Minibinder variants against molybdenum cofactor guanylyltransferase

The target was molybdenum cofactor guanylyltransferase from Sphingomonadaceae.

Target sequence: MRILVLAGGEGRRIGGLKPQRLLGGESLLDRALRFARAWSDEVEVADGGSDAPGIGGPLGAVAGALAKGGDFLTIACDMPFLPHDLAERLARTEAAAALAESGGRLHPVCALWRARAADGLAAYLATGRRSLHGFAEAVGYEAVEWGTDPVDAFFNINDEDDLARAEAMLSNAL

Starting binder sequence: QKPWEVEVLSDDEILVDIMPSRPDRKKADKKWFKKQIELALKEMDKKGFELEDPKKYEKQMKSGRSVDLILRRKKQ

Folding the sequences together gives this model.
């Protein structure tokens, strides 16, 4: 299964930290790559270079990957504590898209995209919408929920306070 | 917790996606979306972003569905 790591503008939130920022001495990007390589030998970074032309954000990266055919998993590098069963549990679904969920909140950037999702892309873009969540709605998705106790595995780093919290979480896990 | 996500489209352009949590999805009617959009726009205004095309946004709001808010960095 291909894994696409969202690292450029398409995977960052406003005010989010760059993928090169360090957590426990390892960049967020390198950490995400290490996690992805535990699941697959086919890992790619979406940094804007392979995005579909004229589609910004995470959807641009997903569209580019859909054009290559086959199924693929997306992850964001600003979520440093992703669960090791992410790929396995998302793969148990049958929908065109399987989205991770925790605490009642969807994480469209942590999703399995099946090849047939490509059939809905042109119609979705014609609506004028560009959100990744909206695309998942348009093609049909299943949500797969993880618990949040003792911590939310989908905790994401948006600013320096979040990075400090992530450093503390990493130290407690040791 | 805020029921919206922010996606970066470019250096000057962001997308705000109003995304109801699971408890709110069945309750998310036009009035709920209008309220969340107003709150999100106020917060993004403080961060220096404004609606790129207010007329497009008004049409999307009438649908009563999930709404993509496209915002552009304010000019000095």

All structures and effects on binding described here were computed predictions, and none was measured.

(1) I14V shortened a strand 2 residue of the binder that rested against the target's own I14. In simulations of the complex, the variant was predicted to bind about as favorably as its parent, the starting design, and was not kept. Valine preserved the contact, suggesting that the extra carbon of isoleucine was dispensable.

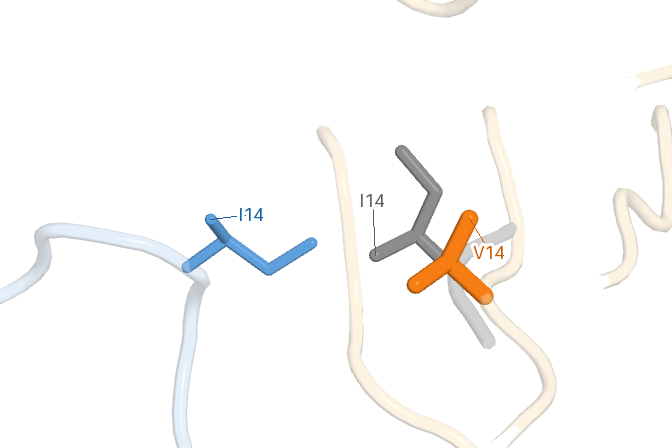
Binder replacement I14V beside target I14, with the old side chain in gray, the new one in orange and target residues in blue. Throughout, dashed lines are the polar contacts of just the one model drawn; a bond that most other predictions lack is treated as absent in the text.

(2) E7K, L15P, D17L and F49W were combined. E7 had contacted target P58 and hydrogen-bonded to the L132 backbone, L15 had lain against target R130 and S131, D17 had met target S131 and hydrogen-bonded to H133, and F49 had touched target I14. These replacements probably left the binder binding far less tightly, and were discarded. The complex could not be placed reliably. A proline within a strand and a charge reversal were both plausible causes, but neither was isolated.

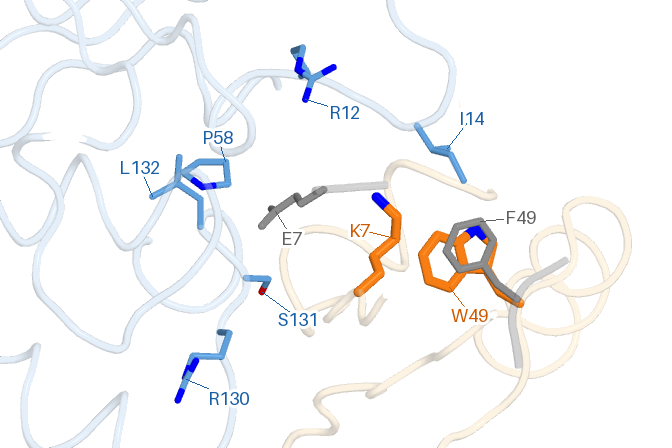
E7K and F49W, overlaid on the parent's pose, near target I14, P58, R130, S131 and L132.

(3) L15V altered the strand 2 leucine lying against target R130 and S131. Predicted binding was improved, and the variant became the parent. V15 retained only the S131 contact, while binder L9 reached target R130 and binder Q60 hydrogen-bonded to target R129. The smaller, β-branched valine may have suited the strand and let its neighbors settle against this target loop.

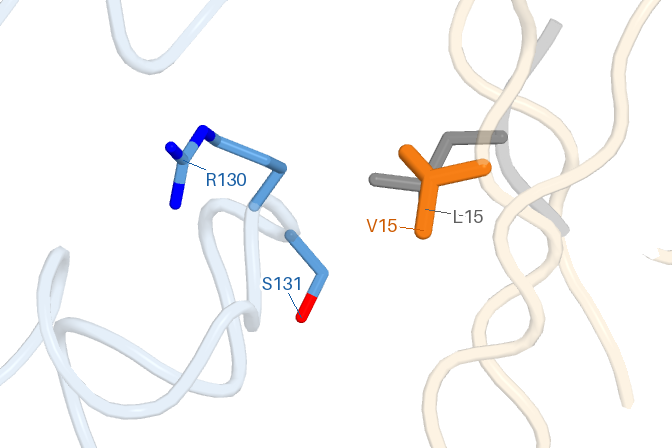
L15V with target R130 and S131.

(4) P23S, M44F, F49Q and S66Q were made together. P23 had grazed target G104, M44 had grazed target I14, F49 had rested on that isoleucine, and S66 had hydrogen-bonded to target R129 and E137. The modelled variant bound far less favorably than the parent and was dropped. Q49 scarcely reached target I14, Q66 switched to target H133, and binder K2, D17 and R25 lost polar contacts. Weaker hydrophobic packing and displaced hydrogen bonds may both have contributed.

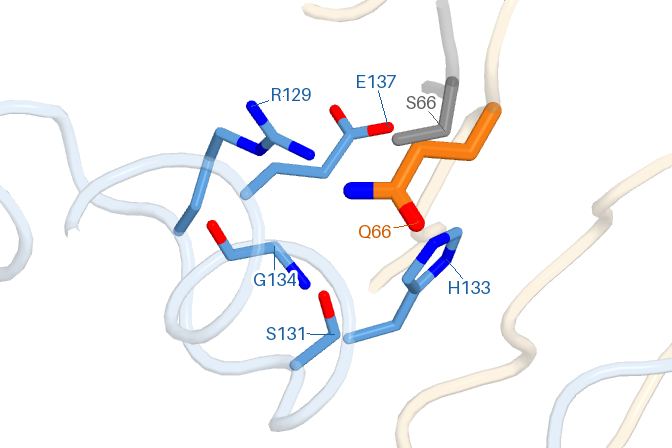
S66Q with target R129, S131, H133 and E137.

(5) K2Q, L9F, D17S and R65P were combined. The K2 backbone had hydrogen-bonded to target R105, L9 had contacted target R130, D17 had engaged target S131 and H133, and R65 had brushed target E137. The set probably weakened binding and was not retained. Q2 kept the backbone bond, F9 spread onto target I55, G56 and G57, P65 lay against target E137, and S17 largely withdrew. The added packing brought no net benefit, and this variant alone could not identify the responsible replacement.

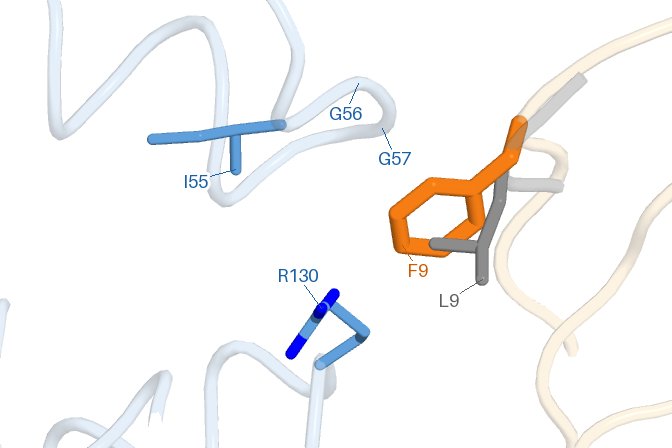
L9F with target I55, G56, G57 and R130.

(6) K26P replaced a helix 1 lysine that had no persistent contact with the target. Binding was predicted to be impaired, so the parent stood. P26 made no lasting contact either, but neighboring R25 lost its salt bridge to target E101. Proline lacks a backbone amide hydrogen and may have distorted the helix carrying binder R22 and R25.

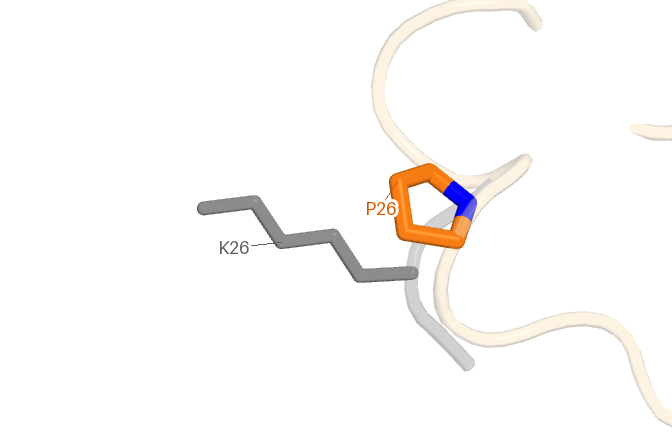
K26P, with no target residue near enough to be shown.

(7) V67Q changed a strand 4 valine at the fringe of target R129. The variant was predicted to bind less favorably than the parent and was set aside. Q67 remained marginal, while binder Q60 lost target R129 and binder E5 lost its salt bridge to target R13. The effect was presumably indirect, with valine supporting the binder's fold better than a polar residue did.

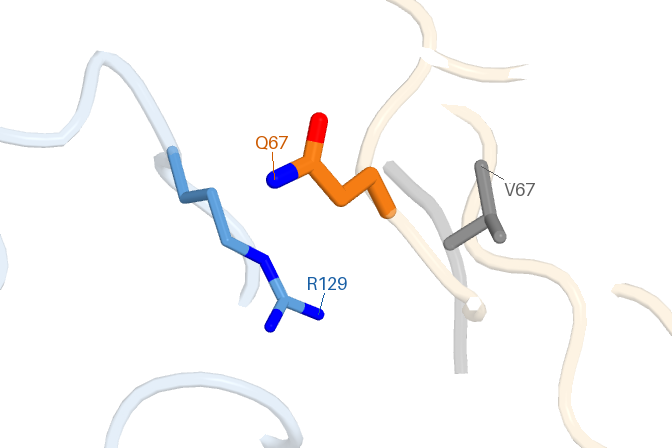
V67Q with target R129.

(8) Q60K replaced the helix 3 glutamine that lay against target R129 and hydrogen-bonded to it. The binder probably held the target less tightly as a result, and Q60 was kept. K60 made no sustained contact, and binder S66 lost its hydrogen bonds to target R129 and E137. Lysine cannot accept a hydrogen bond from arginine and carries the same charge, which likely explained the loss.

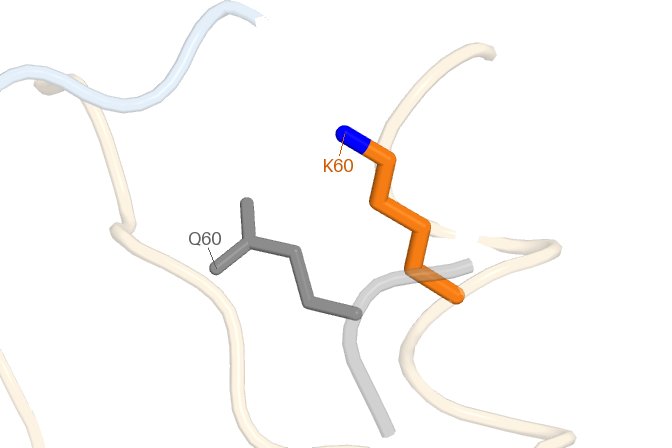
Q60K, with the parent overlaid on the variant's pose and no target residue near enough to be shown.

(9) P23N replaced the helix 1 proline that skimmed target G104. Predicted binding was essentially unchanged, and the parent was retained. N23 stayed clear of the target. The salt bridge from binder R25 to target E101 disappeared, suggesting that this bridge was not essential and that its loss alone did not explain K26P.

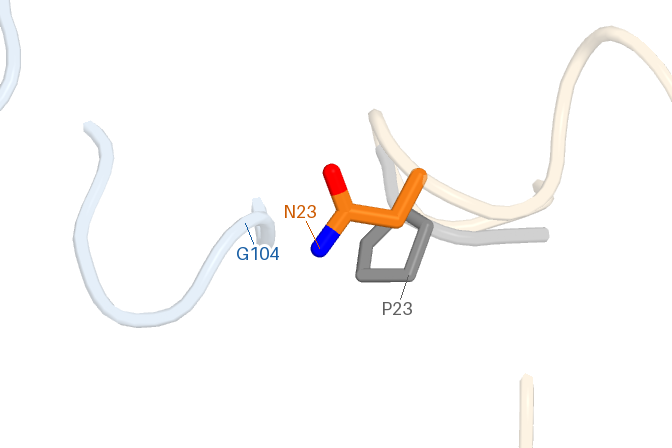
P23N with target G104.

(10) K56S shortened a helix 3 lysine with no regular partner on the target. The modelled variant bound about as favorably as the parent and was not adopted. S56 likewise had no partner, consistent with a position outside the interface. Binder D68 gained a hydrogen bond to target Y124 without evident benefit.

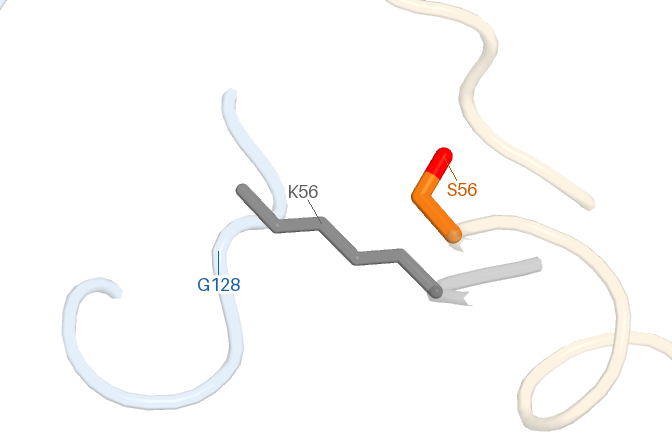
K56S with target G128.

(11) E5K, V6I, D17Q and R25N were introduced together. E5 had formed salt bridges with target R13 and R105, V6 had touched target I14, D17 had engaged target S131 and H133, and R25 had paired with target E101. The combination probably made binding far weaker and was discarded. I6 kept its contact, but K5 placed a positive charge beside target R105, Q17 retained only target S131, and N25 disengaged. Binder R22 also lost target E145. Repulsion together with several lost salt bridges was a plausible explanation, although no replacement was isolated.

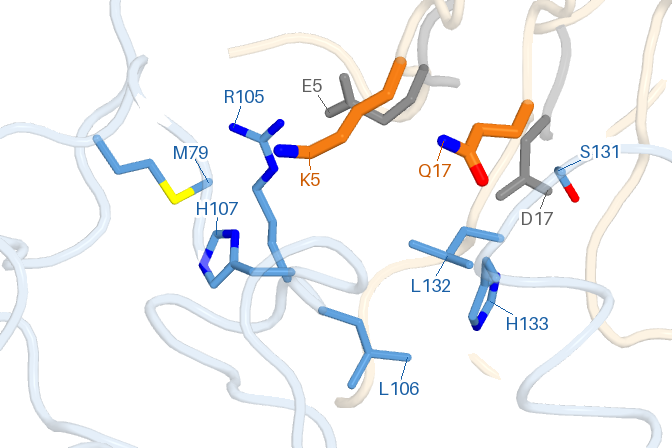
D17Q and E5K with target R105, L106, S131 and H133.

(12) L9F alone enlarged the strand 1 leucine contacting target R130. Computed binding was impaired, and L9 was kept. F9 added contacts with target G56 and G57, but binder V15 lost target S131. The ring may have been too bulky to sit between these target loops without shifting the binder, and could have accounted for the decline in variant 5.

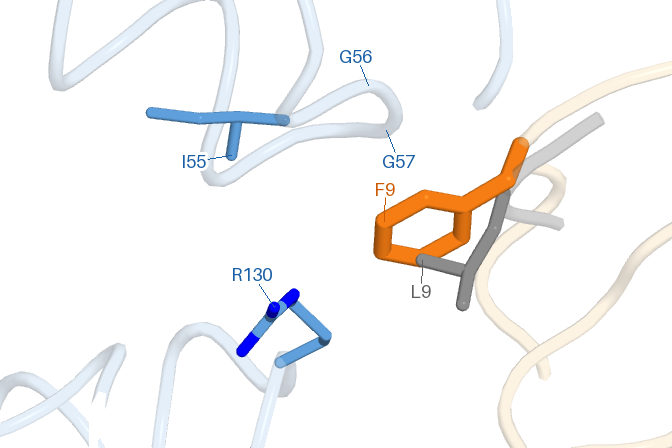
L9F with target I55, G56, G57 and R130.

(13) P3E, M19F, P23E and R65K were combined. P3, P23 and R65 had only grazed target R105, G104 and E137, respectively, whereas M19 had rested on target L106 and H133. The variant was predicted to bind more favorably than the parent and succeeded it. E3 formed a salt bridge with target R105. F19 kept methionine's contacts and added both packing and a backbone hydrogen bond to that arginine, while E23 and K65 remained peripheral. Fuller engagement of target R105 was the likeliest reason, though no single replacement could be credited.

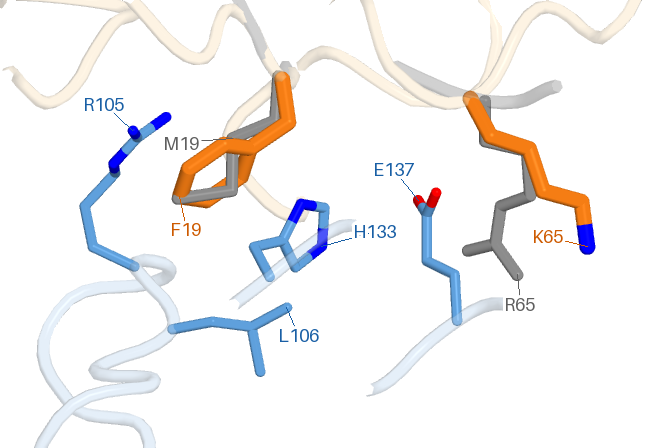
M19F and R65K with target R105, L106, H133 and E137.

(14) L9N, D17V, P20E and F49W were made together. L9 had contacted target R130, P20 had brushed target R105, and F49 had lain on target I14. In this parent, D17 had contacted target S131, hydrogen-bonded to H133 and formed a salt bridge with R129. The replacements probably loosened binding greatly and were dropped. N9 shifted to target G56, V17 kept only nonpolar contacts, E20 had no partner, and W49 stayed on target I14. Binder E3 and F19 lost their polar bonds to target R105, and binder V8 its backbone bond to target G57, suggesting disturbance across the interface.

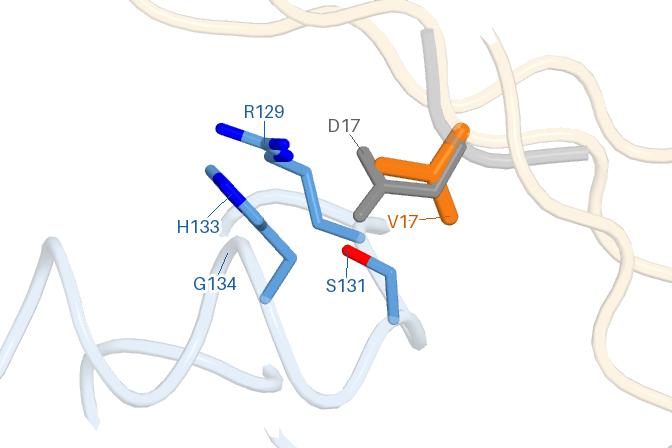
D17V with target R129, S131 and H133.

(15) R22K replaced the helix 1 arginine that bridged target E101 and E145 and made a backbone hydrogen bond with G104. Predicted binding was about the same, and R22 was retained. K22 kept target G104 and E145 but lost E101. One salt bridge and the backbone bond apparently sufficed.

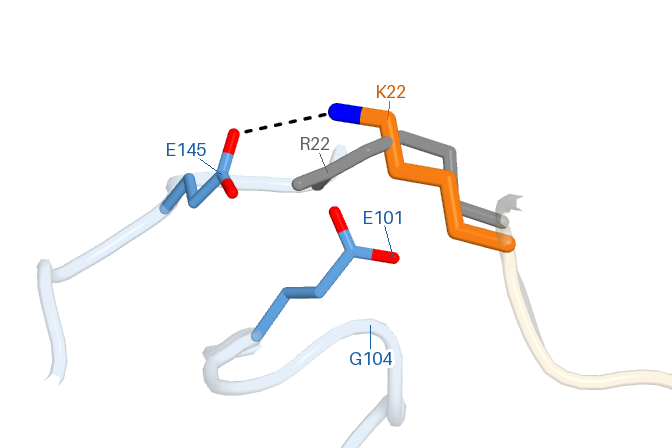
R22K with target E101, G104 and E145.

(16) E5Q neutralized the strand 1 glutamate paired with target R105. The modelled variant bound about as favorably as the parent and was not carried forward. Q5 hydrogen-bonded to the backbone of target L106 instead. The charge was perhaps dispensable because of this new bond, or because binder E3 also served target R105.

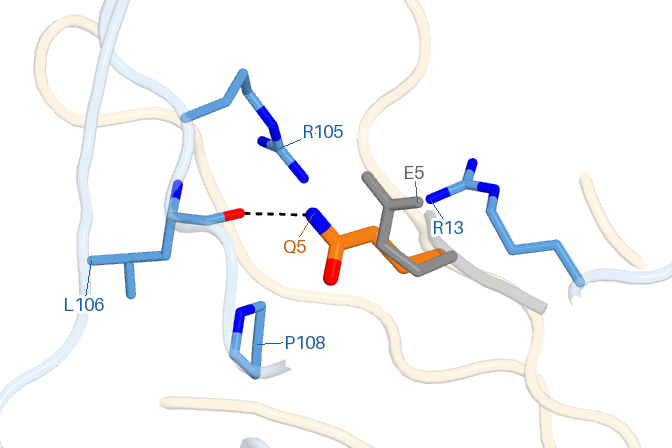
E5Q with target R13, R105, L106 and P108.

(17) D17S alone shortened the strand 2 aspartate that engaged target R129, S131 and H133. It probably tightened binding, and the variant became the parent. S17 made only glancing contact with target S131 and H133, but binder F19 reached target P108, binder S21 hydrogen-bonded to target R105, and the I14 residues of the two chains met again. A small, neutral side chain may have allowed closer seating, outweighing the lost bonds. The earlier decline with D17S had occurred in a different parent and alongside L9F, itself unfavorable.

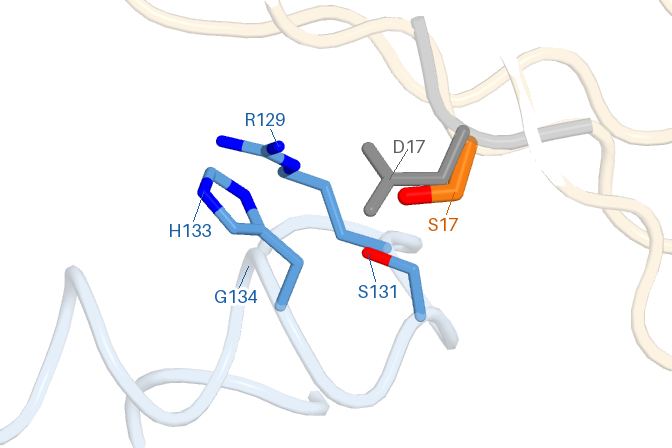
D17S with target R129, S131 and H133.

Variant 17 was the best design overall, carrying P3E, L15V, D17S, M19F, P23E and R65K. It was predicted to bind far better than the starting design, with a confidently modelled interface.

Final binder sequence: QKEWEVEVLSDDEIVVSIFPSREDRKKADKKWFKKQIELALKEMDKKGFELEDPKKYEKQMKSGKSVDLILRRKKQ

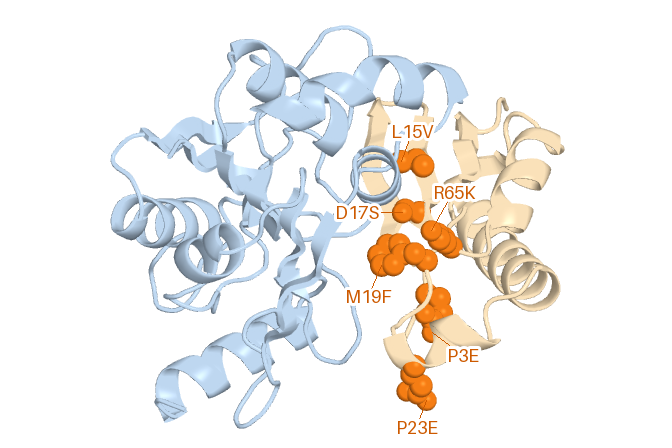
The final complex, with the target in pale blue, the binder in pale orange and side chains differing from the start as orange spheres.

Overall, the predictions favored compact side chains facing the target's R129 to H133 segment: leucine rather than phenylalanine at binder position 9, valine at 15 and serine at 17. Larger residues at 17 appeared only in unfavorable combinations. Target R129 was best served by hydrogen-bond acceptors, namely binder Q60, S66 and D68, the last also bonding to target S131 and the nearby backbone. Around target R105, the favored set included an acid at binder position 3 and an aromatic ring at 19, although these were never tested separately.

Hydrophobic binder residues 6, 8, 14 and 49 covered target I14, while binder E7 and V8 bonded to the backbone of target L132 and G57. Either arginine or lysine at binder position 22 suited the acidic patch at target E101 and E145. Binder positions 23 and 56 tolerated polar replacements, and position 5 tolerated glutamine. The predictions argued against lysine facing target arginines, clearly at binder position 60 and tentatively at 5, and against proline at 26 or glutamine at 67, where the binder's own fold was likely at stake.